User: This target has a tryptophan on its first helix, with several glutamates close by, which looks like an unusual surface for a nanobody to grip. What are the two starting sequences?

Advisor: The target is an HTH cro/C1-type domain-containing protein from Anaerostipes, possibly one domain of it, and the binder is a nanobody. Residues are counted sequentially along each chain as shown, not by an antibody numbering scheme.

Target sequence: MRIFLWEIREEQGYSLRNLEKYTGISHMHIYDIERGLVSPTLEEIEKLAGVMRISPYRLFDFRPGIQVNQAN
Starting nanobody sequence: EVQLVESGGGLVQPGGSLRLSCAASGGTSIIKIMGWFRQAPGKEREFVAAISLRSGNTAYADSVKGRFTISADNSKNTAYLQMNSLKPEDTAVYYCAKYRLGRVDDWGQGTLVTVSS

Structure prediction before any mutation:
Amino acid sequence: MRIFLWEIREEQGYSLRNLEKYTGISHMHIYDIERGLVSPTLEEIEKLAGVMRISPYRLFDFRPGIQVNQAN
Amino acid sequence: EVQLVESGGGLVQPGGSLRLSCAASGGTSIIKIMGWFRQAPGKEREFVAAISLRSGNTAYADSVKGRFTISADNSKNTAYLQMNSLKPEDTAVYYCAKYRLGRVDDWGQGTLVTVSS
Repeated sequence: MRIFLWEIREEQGYSLRNLEKYTGISHMHIYDIERGLVSPTLEEIEKLAGVMRISPYRLFDFRPGIQVNQAN
Repeated sequence: EVQLVESGGGLVQPGGSLRLSCAASGGTSIIKIMGWFRQAPGKEREFVAAISLRSGNTAYADSVKGRFTISADNSKNTAYLQMNSLKPEDTAVYYCAKYRLGRVDDWGQGTLVTVSS
């Protein structure tokens, strides 16, 4: 899984605490998700994508074995 | 369409330093995130660092943390990469990148960095 949460969050101007306020997910847990230290649950993916009004596939790329030239 | 022009590459001894610059010009949209990638011979292009121009927040690849520093001058639409404690494995073509919707949207032409005795 490739994670683009930091890039999208920074583009939209959300702080980690803003996302905590709107999703109920701890800002420390969101930080760990951004760094790839923990895997998000499907519920967490839905909450993050919903608040940010973006496809969950834009935040997380689940296609194994596919090479892309993107930040991660 | 934005144009990204890198400069500052060259030959340096191990342990040395270089500072790369990337000037962005043209285009109609506000640039929010700029970054650096690199590609060594026979390898895939890999992420090095990125900076949010709004917040100043940064992200780094683990292989460069503590040695490289990305910065920006928003008034000039310019990103910088300060590379210290360079190693032979840092040898690569370094590409400037501009992001849109969480992905790289535009690339620079690349600047060669060679770290060798």

The tryptophan is the target's Trp6, and its acidic neighbors are Glu7, Glu10 and Glu11. In the starting model, the nanobody reaches them with all three of its binding loops, CDR1, CDR2 and CDR3. Structures and effects alike are computed: each effect is read from how a structure prediction model scores the interface, and no experiment has confirmed any of them.

User: Start with CDR1 and CDR2 together: isoleucine 33 to alanine, plus asparagine 57 to leucine. What do the old residues do?

Advisor: Ile33, in CDR1, packs against the target's Trp6, Glu7 and Glu11. Asn57, in CDR2, hydrogen-bonds to Glu10 and lies against it. The double variant is expected to be a much weaker binder, so the starting design remains the parent. The model places neither new side chain with confidence, so there are no new contacts to read. Alanine offers less nonpolar surface and leucine cannot hydrogen-bond through its side chain. Either loss could contribute, and the pair doesn't separate them.

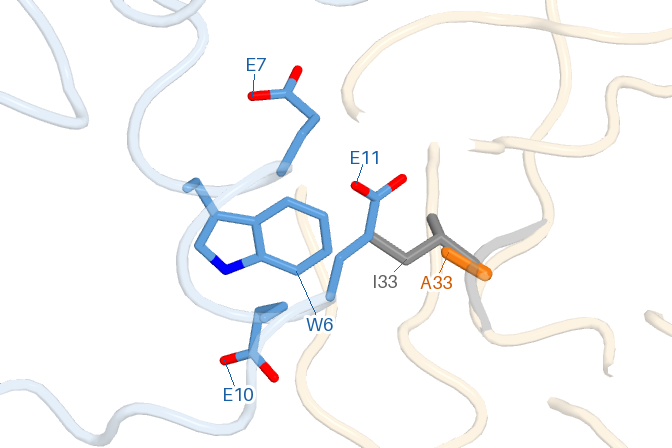
Isoleucine 33 to alanine, with the old side chain in gray, the new one in orange and the target's Trp6, Glu7, Glu10 and Glu11 in blue; the variant is laid onto the earlier design's pose. In every panel, a dashed line is a polar contact in that particular model; some don't hold up in repeat predictions, and the text doesn't count them.

User: Now alanine 50 to methionine, also in CDR2. What is at stake there?

Advisor: Ala50 is a small side chain resting on the target's Trp6. Predicted affinity increases with this substitution, and the methionine variant becomes the new parent. Met50 still packs on Trp6 and now reaches Glu7 too, while the binder's framework residue Trp107 gains a contact with the target's Ala71. A likely reason is that the longer nonpolar side chain covers more of the tryptophan's surroundings than alanine can.

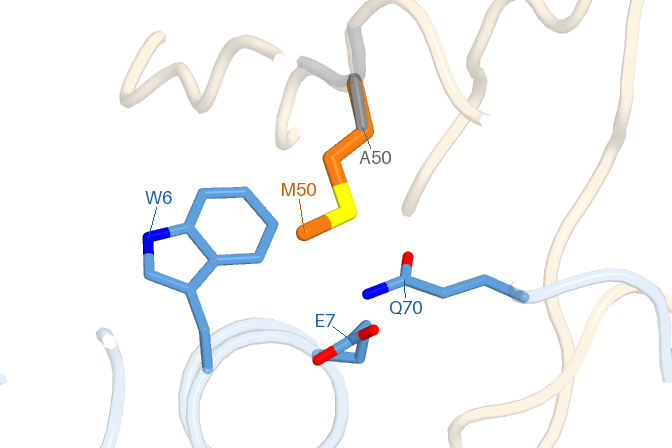
Alanine 50 to methionine, shown with the target's Trp6, Glu7 and Gln70.

User: With Met50 in place, consider lysine 32 to histidine together with arginine 103 to threonine.

Advisor: Lys32, in CDR1, packs on the target's Glu11. Arg103, in CDR3, packs on Phe4, Arg58 and Asn72, and its side chain hydrogen-bonds to the backbone of Tyr57 and Arg58, even though its positive charge sits close to that of Arg58. This pair of substitutions is predicted to be highly damaging, and the parent is unchanged. Neither new residue gets a reliable position. Threonine is much shorter than arginine and probably cannot replace its reach, but the histidine changed at the same time, so the blame can't be assigned.

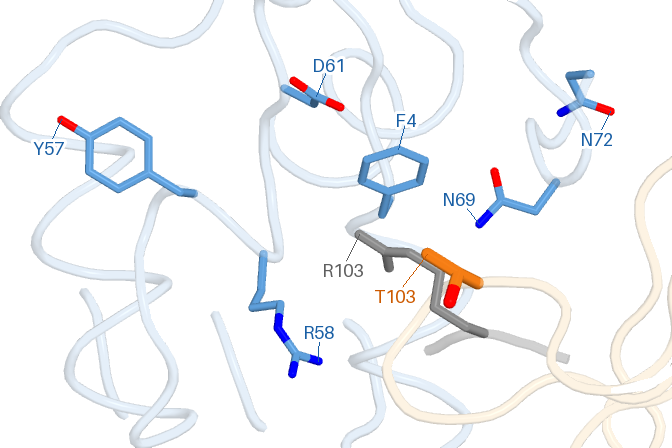
Arginine 103 to threonine, shown with the target's Phe4, Tyr57, Arg58, Asp61, Asn69 and Asn72.

User: What about histidine at 103 instead, combined with threonine 58 to tyrosine?

Advisor: Thr58, in CDR2, makes only slight contact with the target's Trp6, whereas Arg103 has the broad set of contacts just described. Predicted affinity drops sharply for this variant, and the Met50 design stays the parent. Again the model gives no dependable placement for either substituted side chain. Histidine is shorter than arginine and less reliably charged, which may matter, though the bulky tyrosine at 58 could be responsible just as well.

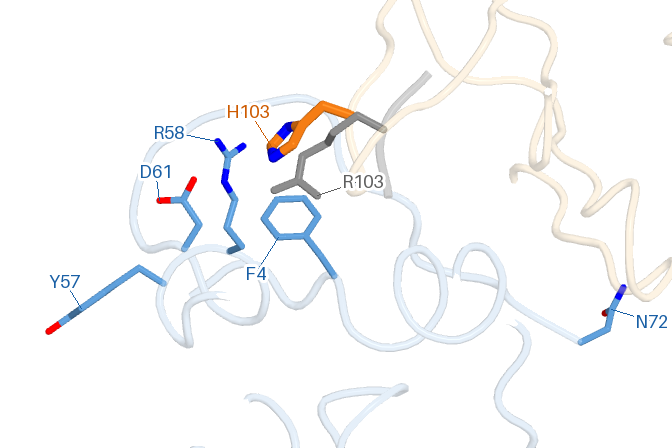
Arginine 103 to histidine, shown with the target's Phe4, Tyr57, Arg58, Asp61 and Asn72.

User: Back to CDR1, with a charge this time: isoleucine 33 to glutamate, along with serine 55 to lysine in CDR2.

Advisor: Ile33 still packs on the target's Trp6, Glu7 and Glu11, and Ser55 hydrogen-bonds to Glu10. The double variant is expected to bind far more weakly, and it is not carried forward. No trustworthy contacts are modelled for Glu33 or Lys55. A negative charge facing Glu7 and Glu11 would probably be repelled. The lysine's part is unknown: its charge is opposite to that of Glu10, but it is also far larger than serine.

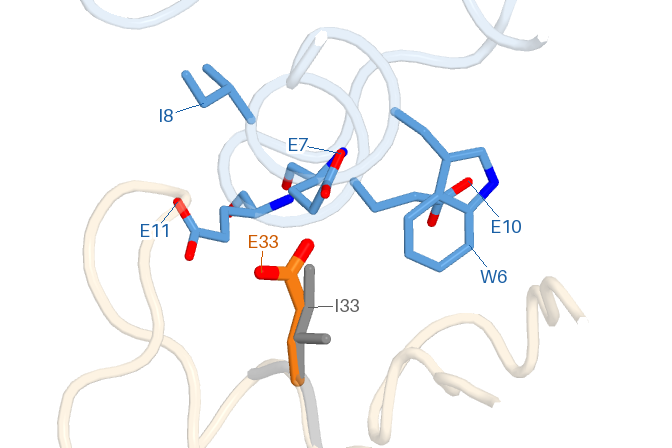
Isoleucine 33 to glutamate, with the variant laid onto the earlier design's pose, near the target's Trp6, Glu7, Ile8, Glu10 and Glu11.

User: Then a much gentler substitution at the same place: isoleucine 33 to leucine, alone. Both are nonpolar and the same size.

Advisor: The old residue's partners are the same three, Trp6, Glu7 and Glu11. Even so, the substitution is predicted to be strongly damaging, and the parent holds. Leu33 is modelled against exactly those three residues, so its own contacts don't explain the result; the only recorded loss is Trp107's contact with the target's Ala71. One possible reading is shape: isoleucine branches right beside the backbone and leucine one carbon further out, so the same bulk is distributed differently.

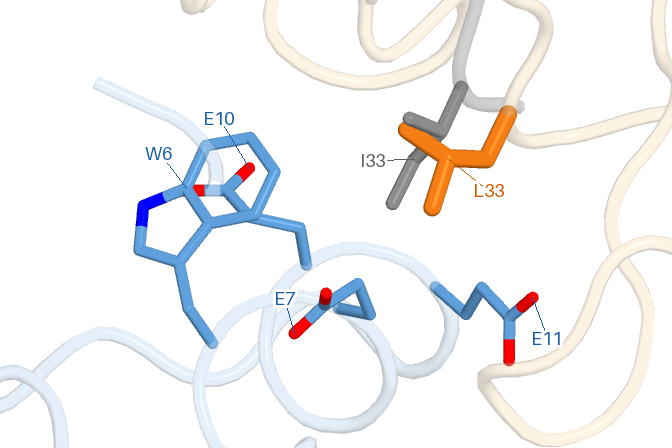
Isoleucine 33 to leucine, shown with the target's Trp6, Glu7, Glu10 and Glu11.

User: Next, two aromatic substitutions at once: lysine 32 to tyrosine and alanine 59 to tryptophan.

Advisor: Lys32 packs on the target's Glu11, while Ala59, in CDR2, hardly meets Trp6. This variant is expected to be a stronger binder than the parent and takes its place. Tyr32 keeps the packing on Glu11, and Trp59 now lies against both Trp6 and Arg35. Two things disappear: the binder's Lys65 is no longer close to the like-charged Arg35, and Trp107 loses its contact with Ala71. The large aromatic surface of Trp59 is a plausible source of the gain, but the two substitutions were never separated.

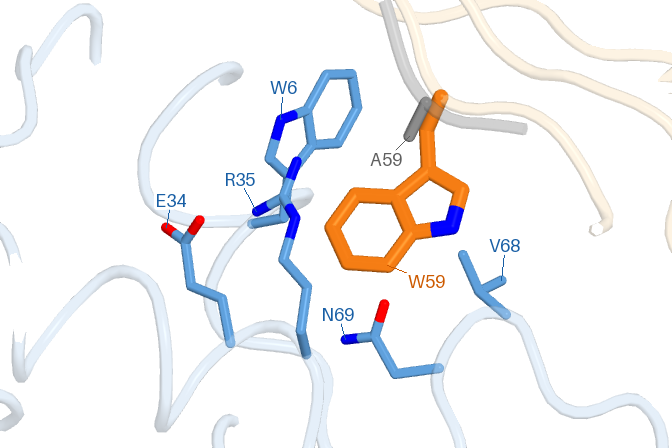
Alanine 59 to tryptophan, shown with the target's Trp6, Glu34, Arg35, Val68 and Asn69.

User: So the parent now carries Tyr32, Met50 and Trp59. In CDR3, how about leucine 101 to aspartate?

Advisor: Leu101 works through its backbone, which hydrogen-bonds to the target's Glu11 and Arg58; its side chain has no listed contact. The aspartate is predicted to be severely damaging, and the parent stays. The model has no confident position for it. An added negative charge near Glu11 is a likely problem, and the nearby Arg58 evidently doesn't compensate in the prediction.

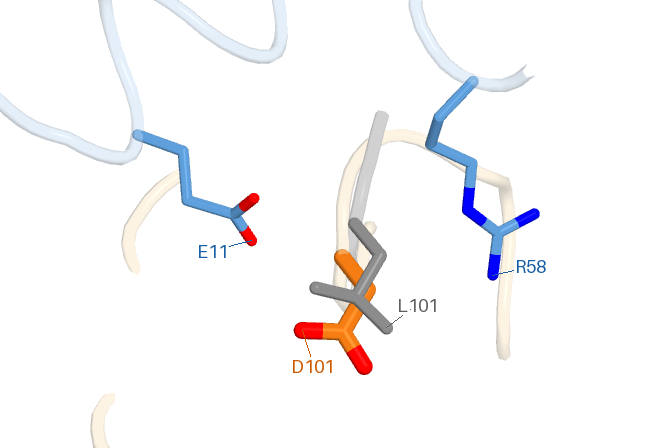
Leucine 101 to aspartate, with the variant laid onto the earlier design's pose, near the target's Glu11 and Arg58.

User: And threonine 58 to serine, a small trim in CDR2?

Advisor: Thr58 only grazes the target's Trp6. The substitution is predicted to be tolerated, with affinity essentially unchanged, so the parent is kept. Ser58 grazes Trp6 in the same way, though Ile33 no longer packs on that tryptophan in this model. Serine keeps the hydroxyl and loses only a methyl group, a small change at a residue that contributes little contact.

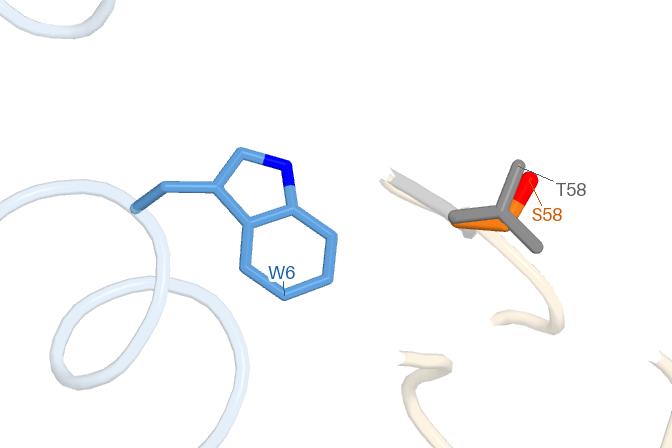
Threonine 58 to serine, shown with the target's Trp6.

User: Since the site is so acidic, would a positive charge suit CDR1? Take isoleucine 33 to arginine, with glycine 102 to valine in CDR3.

Advisor: Ile33 packs on the target's Trp6, Glu7 and Glu11 in the parent, and Gly102 lies lightly against Phe4, Glu7, Ile8 and Glu11. Together, these substitutions are expected to reduce affinity severely, and the parent remains. Neither Arg33 nor Val102 is placed with confidence. Attraction to the glutamates evidently doesn't rescue the pair. Valine's added bulk where glycine sits close to the target may be part of the trouble, but the two effects can't be told apart.

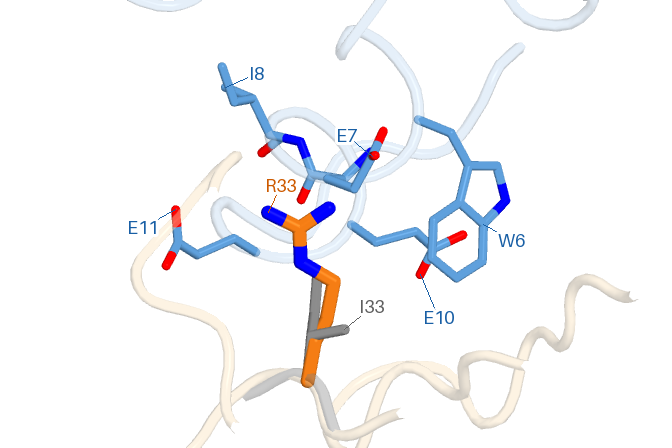
Isoleucine 33 to arginine, with the variant laid onto the earlier design's pose, near the target's Trp6, Glu7, Ile8, Glu10 and Glu11.

User: Return to leucine 101, this time to glycine, which removes the side chain altogether.

Advisor: The contacts in question are the backbone hydrogen bonds to the target's Glu11 and Arg58. Predicted affinity stays about level, and the parent is retained. Gly101 keeps both backbone bonds, and the side chain of Arg54 gains a hydrogen bond to the backbone of Glu10. The leucine side chain therefore seems to add little, which fits the idea that aspartate's difficulty was its charge rather than the loss of leucine.

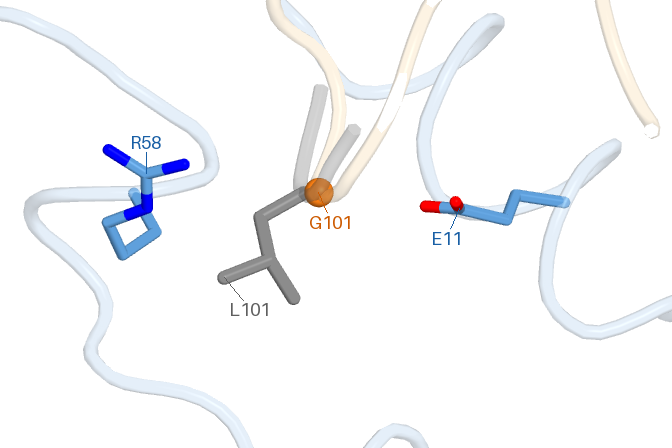
Leucine 101 to glycine, shown with the target's Glu11 and Arg58.

User: What about two arginines at once: arginine 54 to valine and arginine 103 to serine?

Advisor: Arg54, in CDR2, packs on the target's Glu11, Gln12 and Gly13, and its side chain hydrogen-bonds to the backbone of Glu11. Arg103 packs on Phe4 and Arg58 and hydrogen-bonds to the latter's backbone. Losing both is predicted to be highly damaging, so neither substitution is kept. The new side chains have no reliable placement. Both are shorter than arginine and uncharged, and probably cannot span the same distance; how much each position matters is left open.

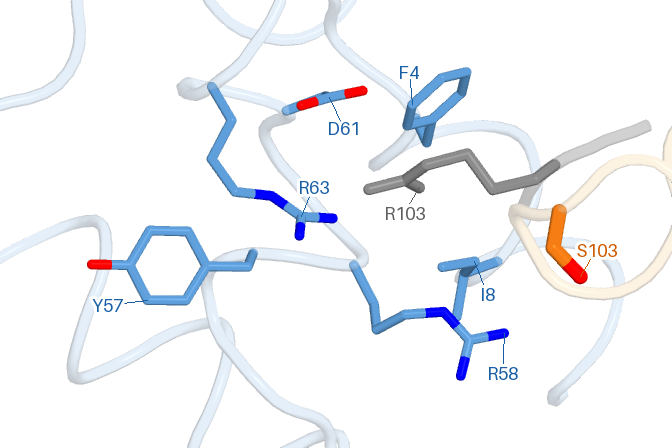
Arginine 103 to serine, shown with the target's Phe4, Ile8, Tyr57, Arg58, Asp61 and Arg63.

User: Now a single substitution in CDR2: serine 52 to isoleucine.

Advisor: Ser52 hydrogen-bonds to the target's Glu10 and packs against it. The isoleucine variant is expected to be a far weaker binder, and the parent stands. No confident contacts are modelled for Ile52. The probable reason is polarity: isoleucine's side chain cannot hydrogen-bond, and it puts a bulkier nonpolar group beside a charged glutamate.

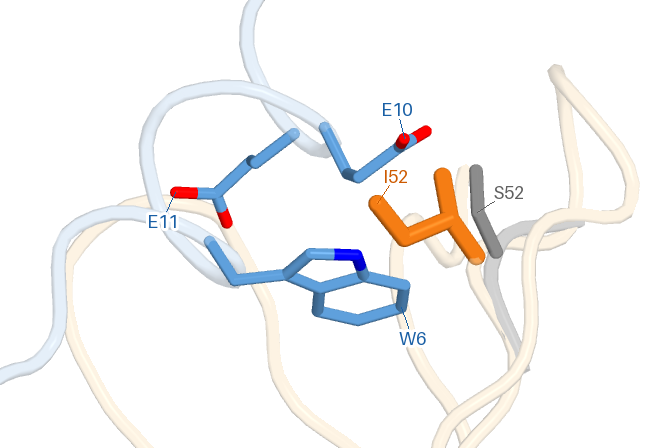
Serine 52 to isoleucine, with the variant laid onto the earlier design's pose, near the target's Trp6, Glu10 and Glu11.

User: Does position 59 need an aromatic ring? Consider tryptophan 59 to leucine, with arginine 103 to glycine.

Advisor: Trp59 packs on the target's Trp6 and Arg35; Arg103 holds Phe4 and Arg58 as before. The pair is predicted to reduce affinity drastically, leaving the parent in place. Neither replacement is confidently positioned. Leucine has less surface than tryptophan and no ring, while glycine has no side chain to reach with. Because both changed together, the question about the ring stays open.

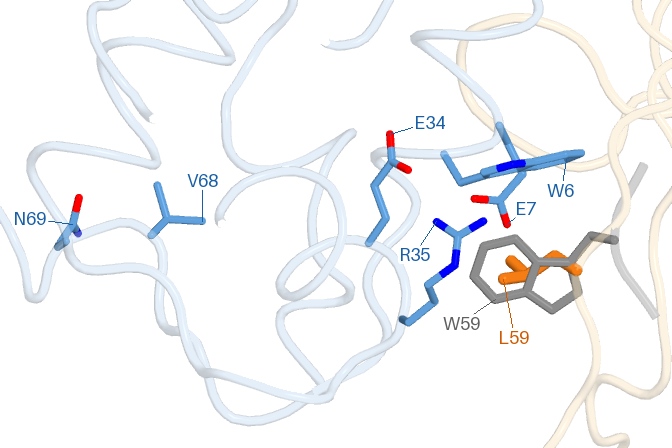
Tryptophan 59 to leucine, shown with the target's Trp6, Glu7, Glu34, Arg35, Val68 and Asn69.

User: And aromatics elsewhere: methionine 50 to tyrosine with glycine 102 to phenylalanine?

Advisor: Met50 packs on the target's Trp6 and Glu7, and Gly102 makes light contact with Phe4, Glu7, Ile8 and Glu11. Predicted affinity falls steeply, and the parent is unchanged. The model commits to no position for either ring. Crowding is a reasonable suspicion, particularly where phenylalanine replaces glycine, but the combination doesn't show which substitution does the harm.

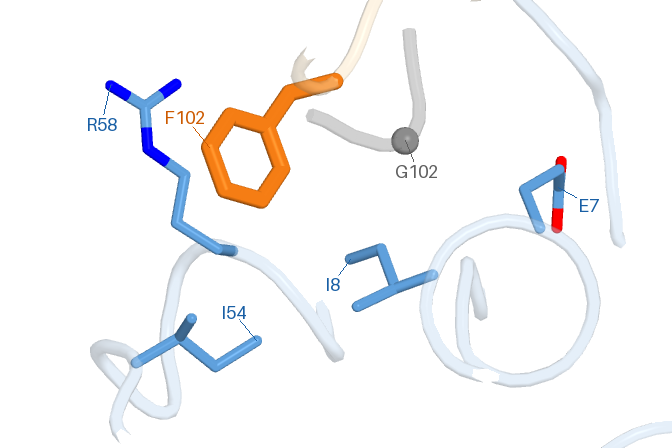
Glycine 102 to phenylalanine, shown with the target's Glu7, Ile8, Ile54 and Arg58.

User: Arginine 103 sits near another arginine. Would arginine 103 to glutamate, alone, turn that into an attraction?

Advisor: In the parent, Arg103 packs on the target's Phe4 and Arg58 and hydrogen-bonds to the backbone of Arg58, despite the like charges. The glutamate is nevertheless predicted to be severely damaging, and the parent keeps its arginine. Glu103 does form a salt bridge with Arg58, but the packing on Phe4 and the backbone hydrogen bond are gone. The shorter side chain probably gives up more than the new charge pairing returns.

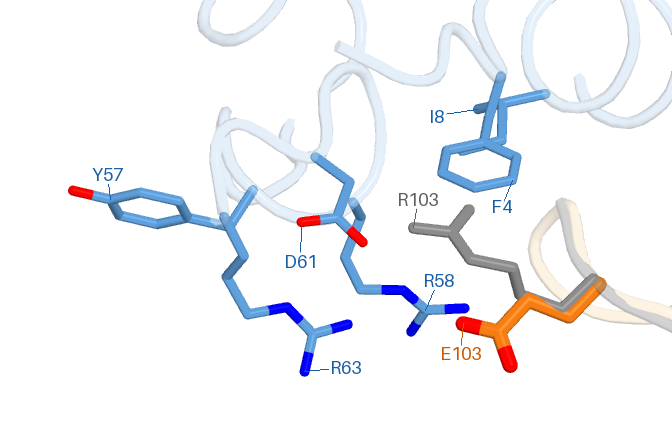
Arginine 103 to glutamate, shown with the target's Phe4, Ile8, Tyr57, Arg58, Asp61 and Arg63.

User: One more look at CDR1: isoleucine 33 to valine.

Advisor: Ile33 packs on the target's Trp6, Glu7 and Glu11. Valine is predicted to be tolerated, with no real change in affinity, and the parent is kept. Val33 retains only the packing on Glu11, so the contact list alone would have suggested a loss. Valine is smaller but, like isoleucine, branches next to the backbone, which fits the earlier suggestion that shape matters here.

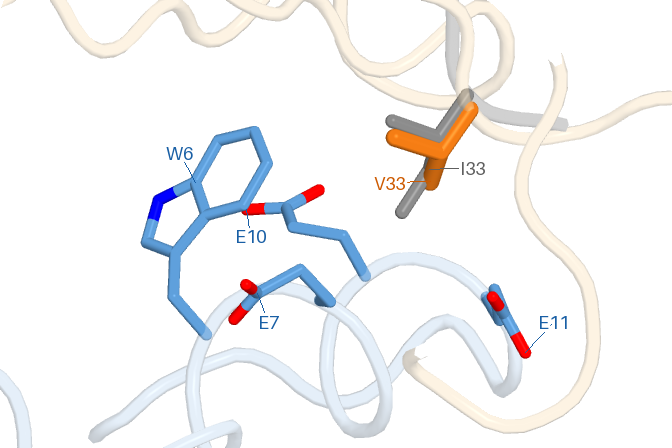
Isoleucine 33 to valine, shown with the target's Trp6, Glu7, Glu10 and Glu11.

User: Which design is the overall best, then?

Advisor: It is the parent with Tyr32, Met50 and Trp59. It is predicted to be a much stronger binder than the starting design, and its modelled interface carries moderate confidence.

Best nanobody sequence: EVQLVESGGGLVQPGGSLRLSCAASGGTSIIYIMGWFRQAPGKEREFVAMISLRSGNTWYADSVKGRFTISADNSKNTAYLQMNSLKPEDTAVYYCAKYRLGRVDDWGQGTLVTVSS

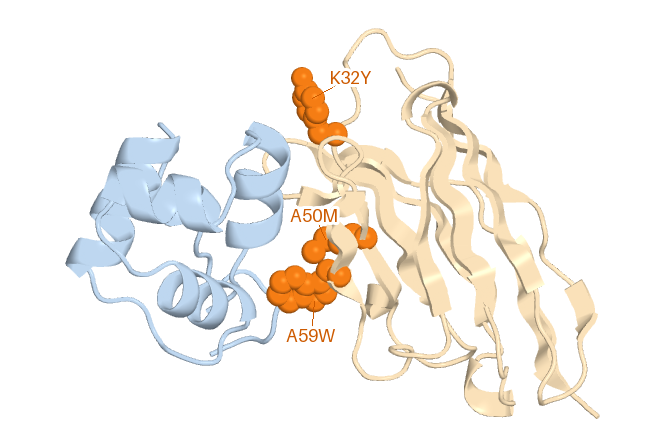
The whole final complex, with the target in pale blue, the binder in pale orange and the side chains that differ from the start as orange spheres.

User: What does this target want from a binder?

Advisor: Around the target's Trp6, the predictions favor nonpolar surface. Methionine at 50 is the clearest gain, since it was tried alone. Tryptophan at 59 probably helps too, though it arrived with tyrosine at 32. Position 33 favors isoleucine or valine; leucine alone is costly, and alanine, glutamate and arginine did badly only in company with other substitutions.

Beside Glu10, the predictions favor small polar side chains. Serine 52 has the firmest support, while serine 55 and asparagine 57 make similar hydrogen bonds but were changed only in pairs. Threonine 58 can shrink to serine.

In CDR3, arginine 103 looks important: every replacement tried was strongly unfavorable, and glutamate was so by itself. At 101 the backbone does the work, so glycine is acceptable and aspartate is best avoided. Keeping glycine at 102 and arginine at 54 is prudent, though neither was tested alone.

The broader lesson is to match shape and reach as well as charge. A new salt bridge did not make up for a lost arginine, and leucine kept isoleucine's contacts yet still scored far worse.